Side-chain changes in a minibinder against archaeal prefoldin subunit alpha

The target is the alpha subunit of prefoldin, a molecular chaperone, from Archaea. All structures here are computer models, and every effect on binding is predicted from them rather than measured.

Target sequence: MVKKELNIKNKQEELLKLQIFENQVSQYEEQLRIIEQQINELGQLKTDLEFLEKSKEDEIFSEFGKGIYIKSVVKKQLLVDVGSKVLVPKTFNEIKEVVDSQIEKFDKIKPEILNQIESINQELDKIINEK

Starting design, 94 residues: SIREKYPEVYLNLDGRIVKAKDLSPERLREIAEEYLEAGEDEEDVAAKYGDDEEGAKGAREAFHSGKFDDENPLPPLLTYKEAAEILLEIADEL

The two are predicted to dock like this:
């Protein structure tokens, strides 16, 4: 009876530990996916900024709503939300610098997440191989 | 000062972009009070990082930007308290 109870408890503790590690890996993988999506969106924003900066068009058609378009004059003055719906004028170069800085921060975080995943996978291998 | 870095300021009020100086001083102070209240919560999040200045900075940025807010893909350049300071200075200038 006591020997069976100890064996059951040890098995339950091992299964719980494996589940915890698998959940941690899943959480890190989701964070990595979110970061990669953010990098892609920032890269697209940078491309769009460069296109707008170099564009010679001073009149465009903007969608007003429901298939109705309005002719607009482009002045190429950009307002940036610097937080809390407070907007300030920024140049194309200033915005690109902010975008580049943010991409660099995300690129530095990715290896840290990958290292955490690898560390957890090594712990999982120890549990599985030790029997 | 933070006001000198941003001499021209606009606000997005429910999708309408207006110049801050076109609002009344009373309205500007009202908005700034809301930002100061949020700024207390922002600092509470940062305080969890103690002496880790980079961690505290990151926590403020995450709180302010609302990392999961699809409307603002860029990190905030201002804390809530800094935004409030700008609005209060504009109100005093009017």
């Amino acid at each position: 009876m006591v020997k069976k109870e100890l064996n059951i408890k040890n098995k339950q503790e091992e299964l719980l530990k494996l589940q915890i590690f698998e959940n941690q890996v899943s959480q890190y993988e989701e964070q990595l996916r979110i970061i990669e999506q953010q990098i892609n969106e920032l890269g697209q924003l940078k491309t769009d900024l460069e296109f707008l900066e170099k564009s010679k068009e001073d009149e465009i058609f903007s969608e007003f709503g429901k298939g109705i378009y309005i002719k607009s004059v482009v002045k190429k003055q950009l307002l940036v939300d610097v937080g809390s719906k407070v907007l300030v004028p920024k140049t194309f170069n200033e915005i690109k610098e902010v975008v580049d800085s943010q991409i660099e921060k995300f690129d530095k975080i990715k290896p840290e997440i990958l290292n955490q995943i690898e560390s957890i996978n090594q712990e999982l291998d120890k549990i599985i191989n030790e029997k | 000062s933070i006001r000198e870095k941003y001499p021209e300021v606009y606000l997005n009020l429910d999708g309408r972009i207006v110049k801050a100086k076109d609002l009344s001083p009373e309205r500007l102070r009202e908005i700034a009070e809301e930002y100061l209240e949020a700024g207390e919560d922002e600092e509470d999040v940062a305080a969890k990082y103690g002496d880790d200045e980079e961690g505290a900075k990151g926590a403020r940025e995450a709180f302010h930007s609302g990392k999961f807010d699809d409307e603002n893909p860029l990190p905030p350049l201002l804390t809530y308290k800094e935004a409030a300071e700008i609005l209060l200075e504009i109100a005093d200038e009017l």

The binder's first strand pairs with a target strand, with backbone hydrogen bonds from binder Tyr10 and Asn12 to target Leu87 and Lys85, respectively. Binder Tyr6, Glu8, Leu11 and Ile17 lie against the same strand. In a binder loop, Leu77 and Leu78 bond to the backbone of target Val82, while Pro75 rests on target Gln102. Binder Tyr35, His64 and Tyr80 gather around target Ser84. Each mutant is built on, and compared with, the best design so far, called the parent sequence.

Mutant 1. With L11S/I17L/L78V, predicted affinity is much lower. In the parent sequence, these binder positions touch target Val86, Leu87 and Val82, respectively. The mutant cannot be placed reliably on the target. Reduced nonpolar coverage of the target strands is a plausible cause, but no single change can be blamed.

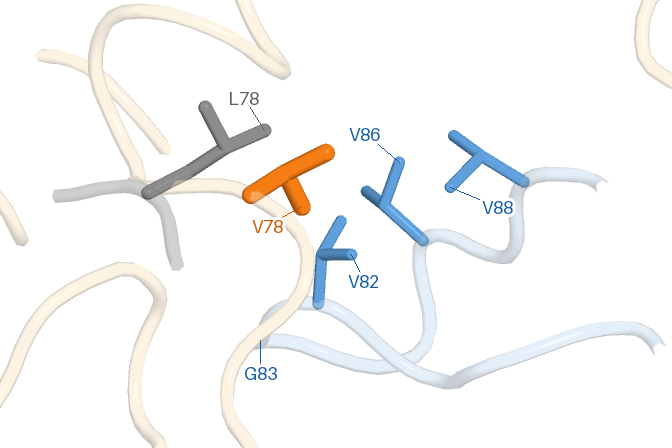
L78V overlaid on the parent's pose, with the old side chain gray, the new one orange and target Val82, Gly83, Val86 and Val88 blue. In every panel, a dashed line is a polar contact in that particular model; the description keeps to bonds found in a majority of the models.

Mutant 2. Y10V/L77Y leaves predicted affinity about the same and is not kept. Binder Val10 preserves the strand pairing but no longer reaches target Pro89, and binder Tyr77 loses the backbone bond to target Val82. The binder shifts, bringing its Pro73 and Leu74 against target Val82 and Val80, which may offset the losses.

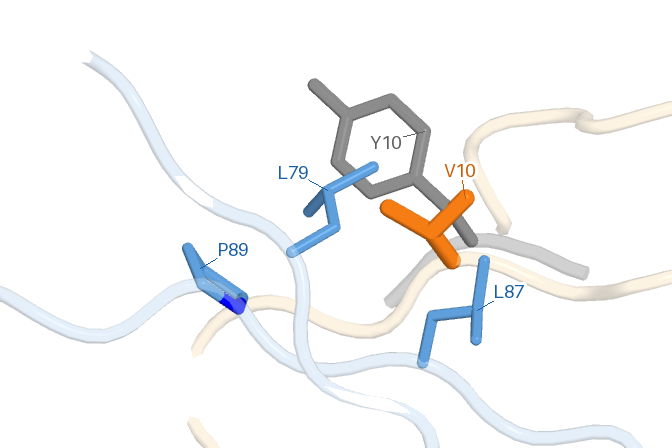
Y10V beside target Leu79, Leu87 and Pro89.

Mutant 3. L77E is expected to enhance affinity and enters the parent sequence. Like leucine, the binder's glutamate touches target Val82 and bonds to its backbone, but it also forms a salt bridge with target Lys90. Adding a complementary charge while preserving the backbone pairing probably explains the gain.

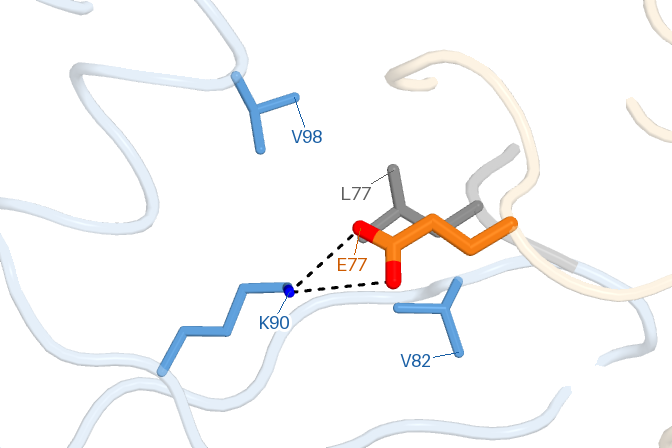
L77E with target Val82, Lys90 and Val98.

Mutant 4. Predicted affinity is higher for Y35I/A59L/H64A, and all three changes carry forward. In the binder's second helix, Ala59 has no steady contact, whereas Leu59 reaches target Lys105, Phe106 and Ile109. Binder Ile35 stays against target Ser84 without tyrosine's hydrogen bond, and Ala64 gives up histidine's contact with target Gly83. The pose shifts, and binder Phe63 meets target Ile34. Nonpolar burial against the target helices may drive the gain, though the contributions cannot be separated.

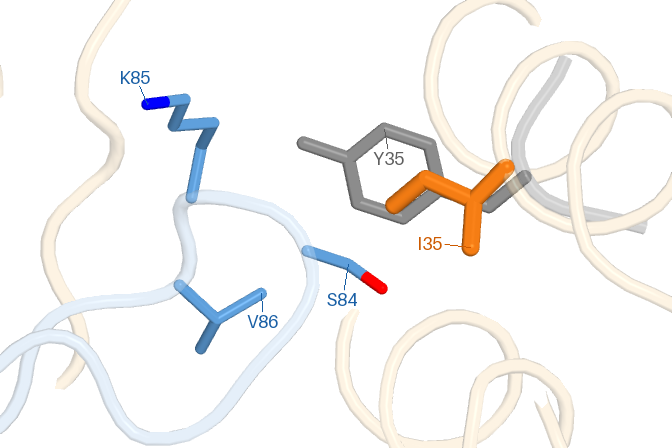
Y35I beside target Ser84, Lys85 and Val86.

Mutant 5. P75E has little effect on predicted affinity, so the parent sequence stands. The binder's loop proline lies against target Val98 and Gln102; glutamate instead makes a backbone hydrogen bond to Gln102 and a salt bridge with target Lys105. These bonds may only repay the loss of proline's packing and rigidity.

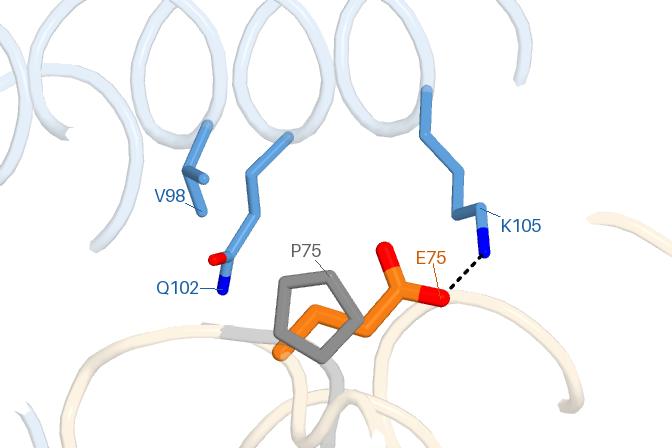
P75E with target Val98, Gln102 and Lys105.

Mutant 6. L59F/F68W is expected to leave affinity essentially unchanged and is set aside. Binder Phe59 retains leucine's contacts and adds target Gln102, while binder Trp68, in a loop, touches target Gln38 and Phe106 as phenylalanine does. Extra bulk seems to offer little where the surface is already covered.

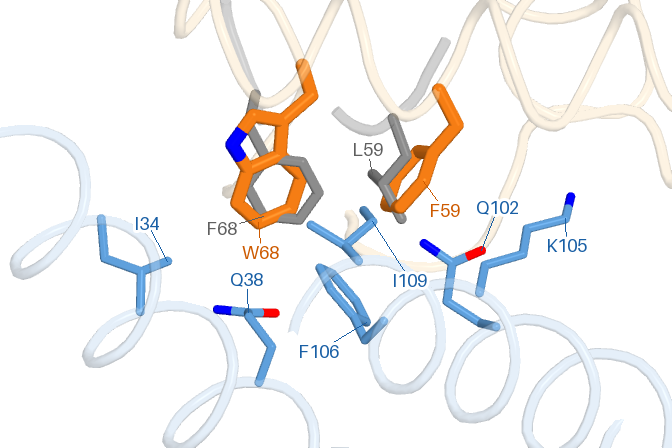
L59F/F68W among target Ile34, Gln38, Gln102, Lys105, Phe106 and Ile109.

Mutant 7. For Y10F, predicted affinity is similar, and tyrosine stays. Either ring on the binder strand covers target Leu79 and Leu87 with the backbone pairing intact, and phenylalanine also touches target Pro89. The hydroxyl appears dispensable.

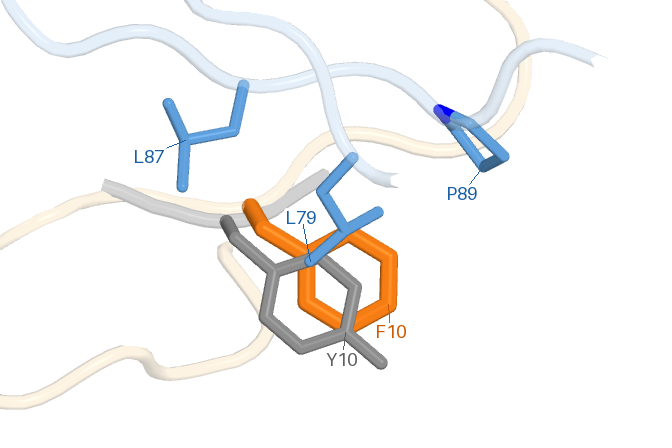
Y10F beside target Leu79, Leu87 and Pro89.

Mutant 8. F63I/D70P gives higher predicted affinity and becomes the parent sequence. On the binder's second helix, Ile63 keeps target Ile35 and Phe106 as neighbors and exchanges Ile34 for Gln31. Binder Arg60 gains contact with target Ile109. Binder position 70 only grazes target Gln38, before and after. A better fit of the branched side chain or a stiffer loop could be responsible.

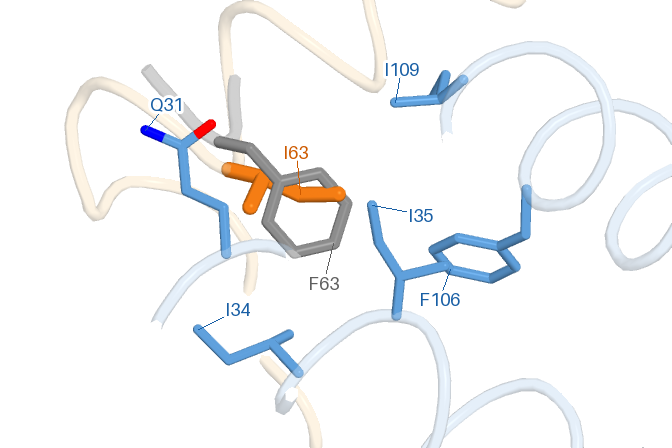
F63I among target Gln31, Ile34, Ile35, Phe106 and Ile109.

Mutant 9. N12V/P70D/E77L is expected to reduce affinity and is dropped. Binder Val12 preserves asparagine's strand contacts, and binder Asp70 gains a backbone hydrogen bond to target Gln38. Restoring binder Leu77 removes the salt bridge with target Lys90. Given mutant 3, that loss probably contributes, although the other changes may matter too.

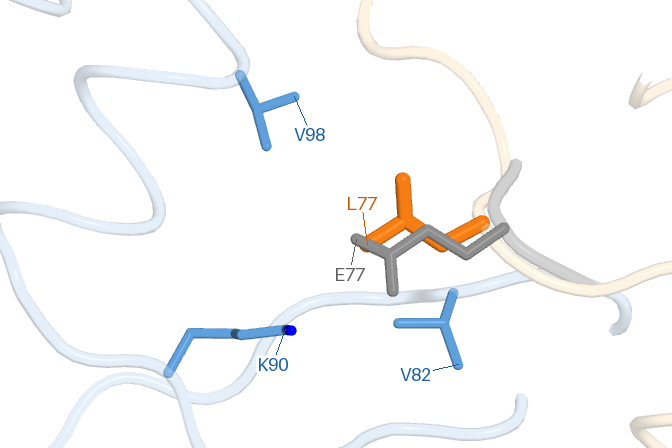
E77L with target Val82, Lys90 and Val98.

Mutant 10. When P75E is made in the current parent sequence, predicted affinity is lower, so proline stays. The binder's glutamate again bonds to target Gln102 and Lys105, but binder Pro73 now loses contact with target Leu42. Proline may help shape this loop. Comparison with mutant 5 suggests that the cost of a change depends on the surrounding sequence.

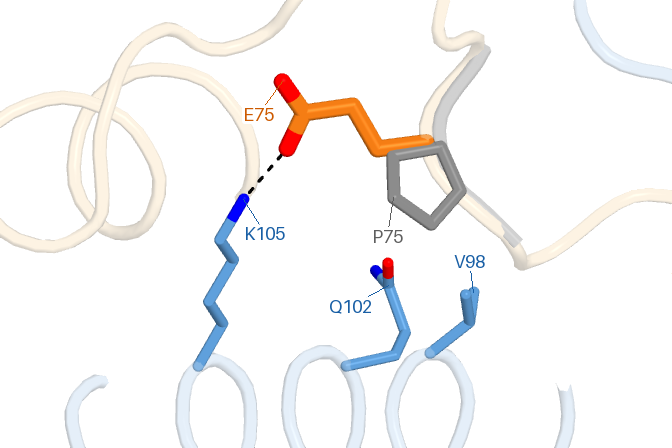
P75E beside target Val98, Gln102 and Lys105.

Mutant 11. E8G/R60G/A83L lowers predicted affinity and is not retained. Binder Gly8 largely loses contact with target Pro89, and Gly60 forfeits arginine's salt bridge with target Glu112 and most of its contact with Ile109. In the binder's third helix, Leu83 gains contact with target Val82, Gly83 and Val86, but binder Leu78 parts from Val86. The losses, perhaps compounded by glycine's poor fit to a helix, seem to outweigh the new packing.

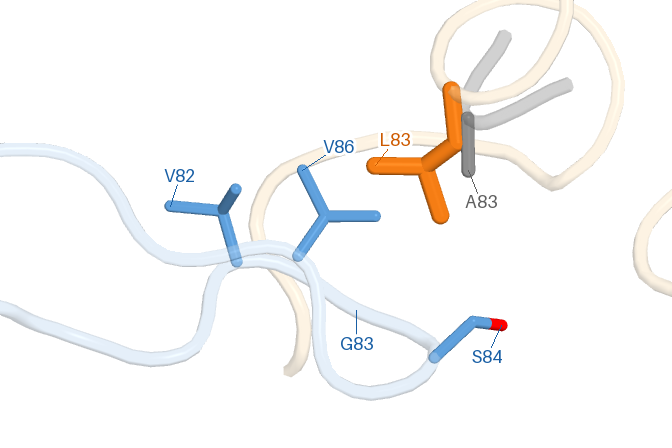
A83L with target Val82, Gly83, Ser84 and Val86.

Mutant 12. Predicted affinity hardly moves with V9A, and valine stays. This binder residue, just before the first strand, only brushes target Val86 and Leu87 as valine, and Leu87 as alanine. Its side chain appears peripheral.

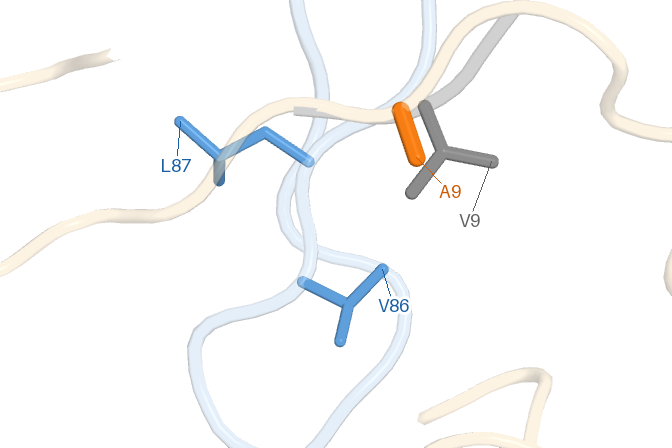
V9A near target Val86 and Leu87.

Mutant 13. A64S is predicted to be about neutral and is not adopted. Either residue on the binder's second helix makes only glancing contact with target Gln31, and the added hydroxyl finds no bonding partner on the target.

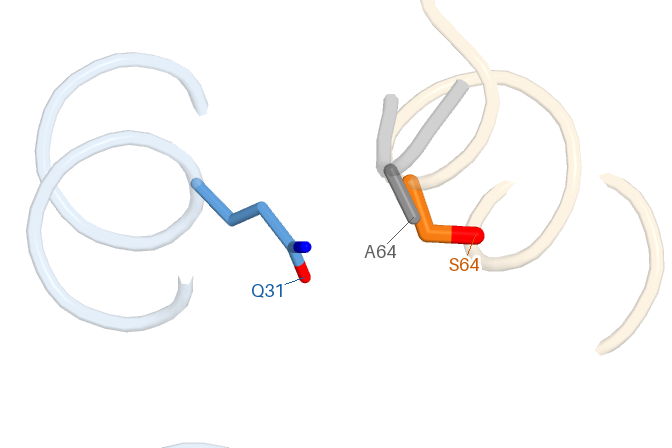
A64S near target Gln31.

Mutant 14. Lower affinity is predicted for Y6M/G50Q/I63M, so the parent sequence stands. Binder Met6 loses tyrosine's contact with target Val88, and Gln50, in a binder loop, finds no steady partner. Binder Met63 keeps isoleucine's contacts and adds target Ile34. The lost ring, the replacement of a loop glycine or methionine's flexibility could each carry a cost.

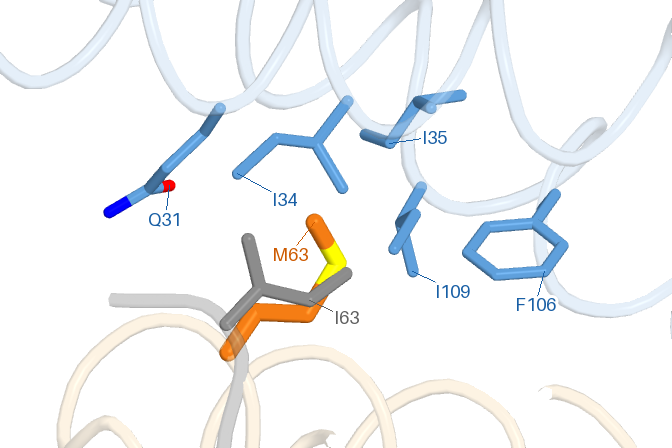
I63M among target Gln31, Ile34, Ile35, Phe106 and Ile109.

Mutant 15. I17L leaves predicted affinity much as it is, and isoleucine stays. Both isomers reach target Leu87 from the binder's second strand. This tolerance suggests that the large loss in mutant 1 owes more to L11S or L78V, although the parent sequence differs.

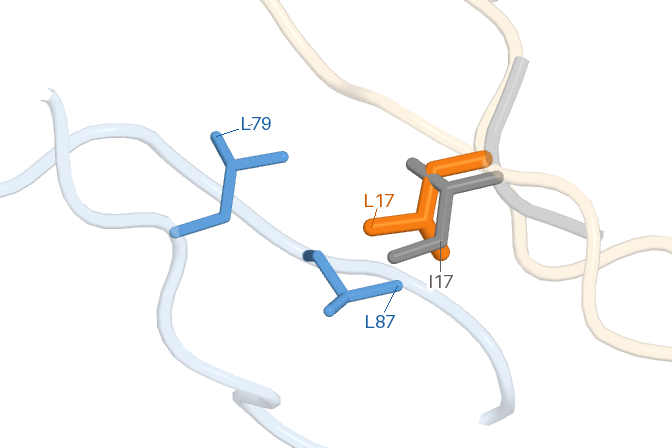
I17L beside target Leu79 and Leu87.

Mutant 16. I17K/L74S is expected to reduce affinity greatly and is rejected. Binder Lys17 still touches target Leu87 and adds Leu79, placing a charged residue beside nonpolar ones. In the binder loop, Ser74 trades leucine's contacts with target Val98 and Val99 for a hydrogen bond to Gln102. Both changes plausibly weaken hydrophobic burial, and neither is tested alone.

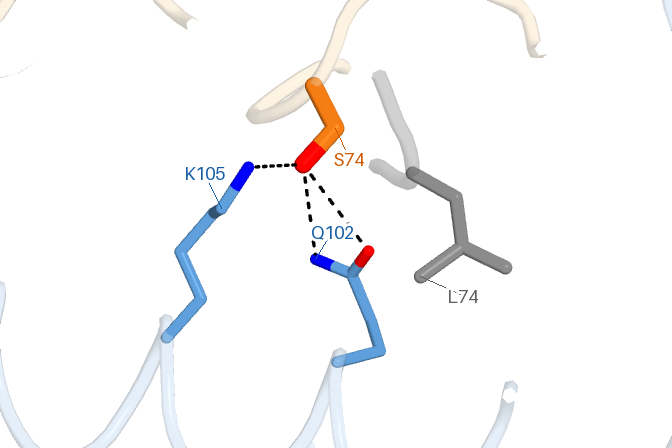
L74S near target Gln102 and Lys105, with the parent binder overlaid on the mutant's pose.

The best design of the series is mutant 8, which carries Y35I/A59L/F63I/H64A/D70P/L77E relative to the start. Its predicted affinity is much higher than the starting design's, and its interface is modelled with confidence.

Final sequence: SIREKYPEVYLNLDGRIVKAKDLSPERLREIAEEILEAGEDEEDVAAKYGDDEEGAKGLREAIASGKFDPENPLPPELTYKEAAEILLEIADEL

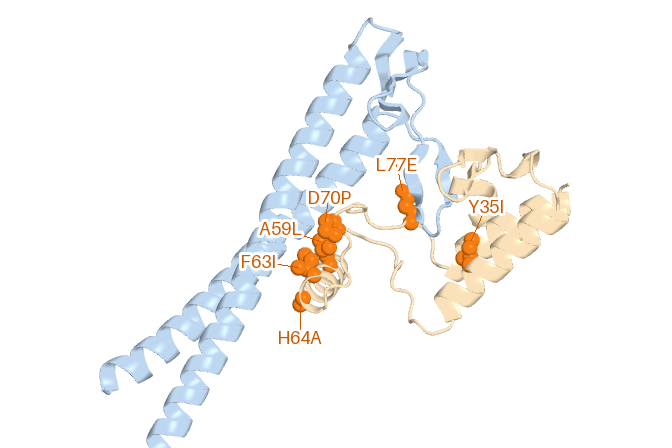
The final complex, with the target pale blue, the binder pale orange and side chains that differ from the start as orange spheres.

The predictions favor a binder that covers both the target's strands and its neighboring helices. Along the strands, they favor backbone pairing through binder positions 10, 12, 77 and 78, with largely nonpolar side chains at 10, 11, 17 and 78 over target Leu79, Val82, Val86 and Leu87. Glutamate at binder position 77, facing target Lys90, is the only gain traced to a single change.

On the helices, the favored design sets binder Leu59, Ile63 and Phe68 around target Phe106, and binder Leu74 against target Val98 and Val99. It pairs binder Arg60 with target Glu112 and keeps prolines at binder positions 70 and 75. Most of this support comes from combined changes.

The predictions argue against putting polar residues on the nonpolar patches or cutting contacting side chains back to glycine. Larger rings at binder positions 59 and 68 bring no expected benefit, nor does a salt bridge gained at the expense of binder Pro75.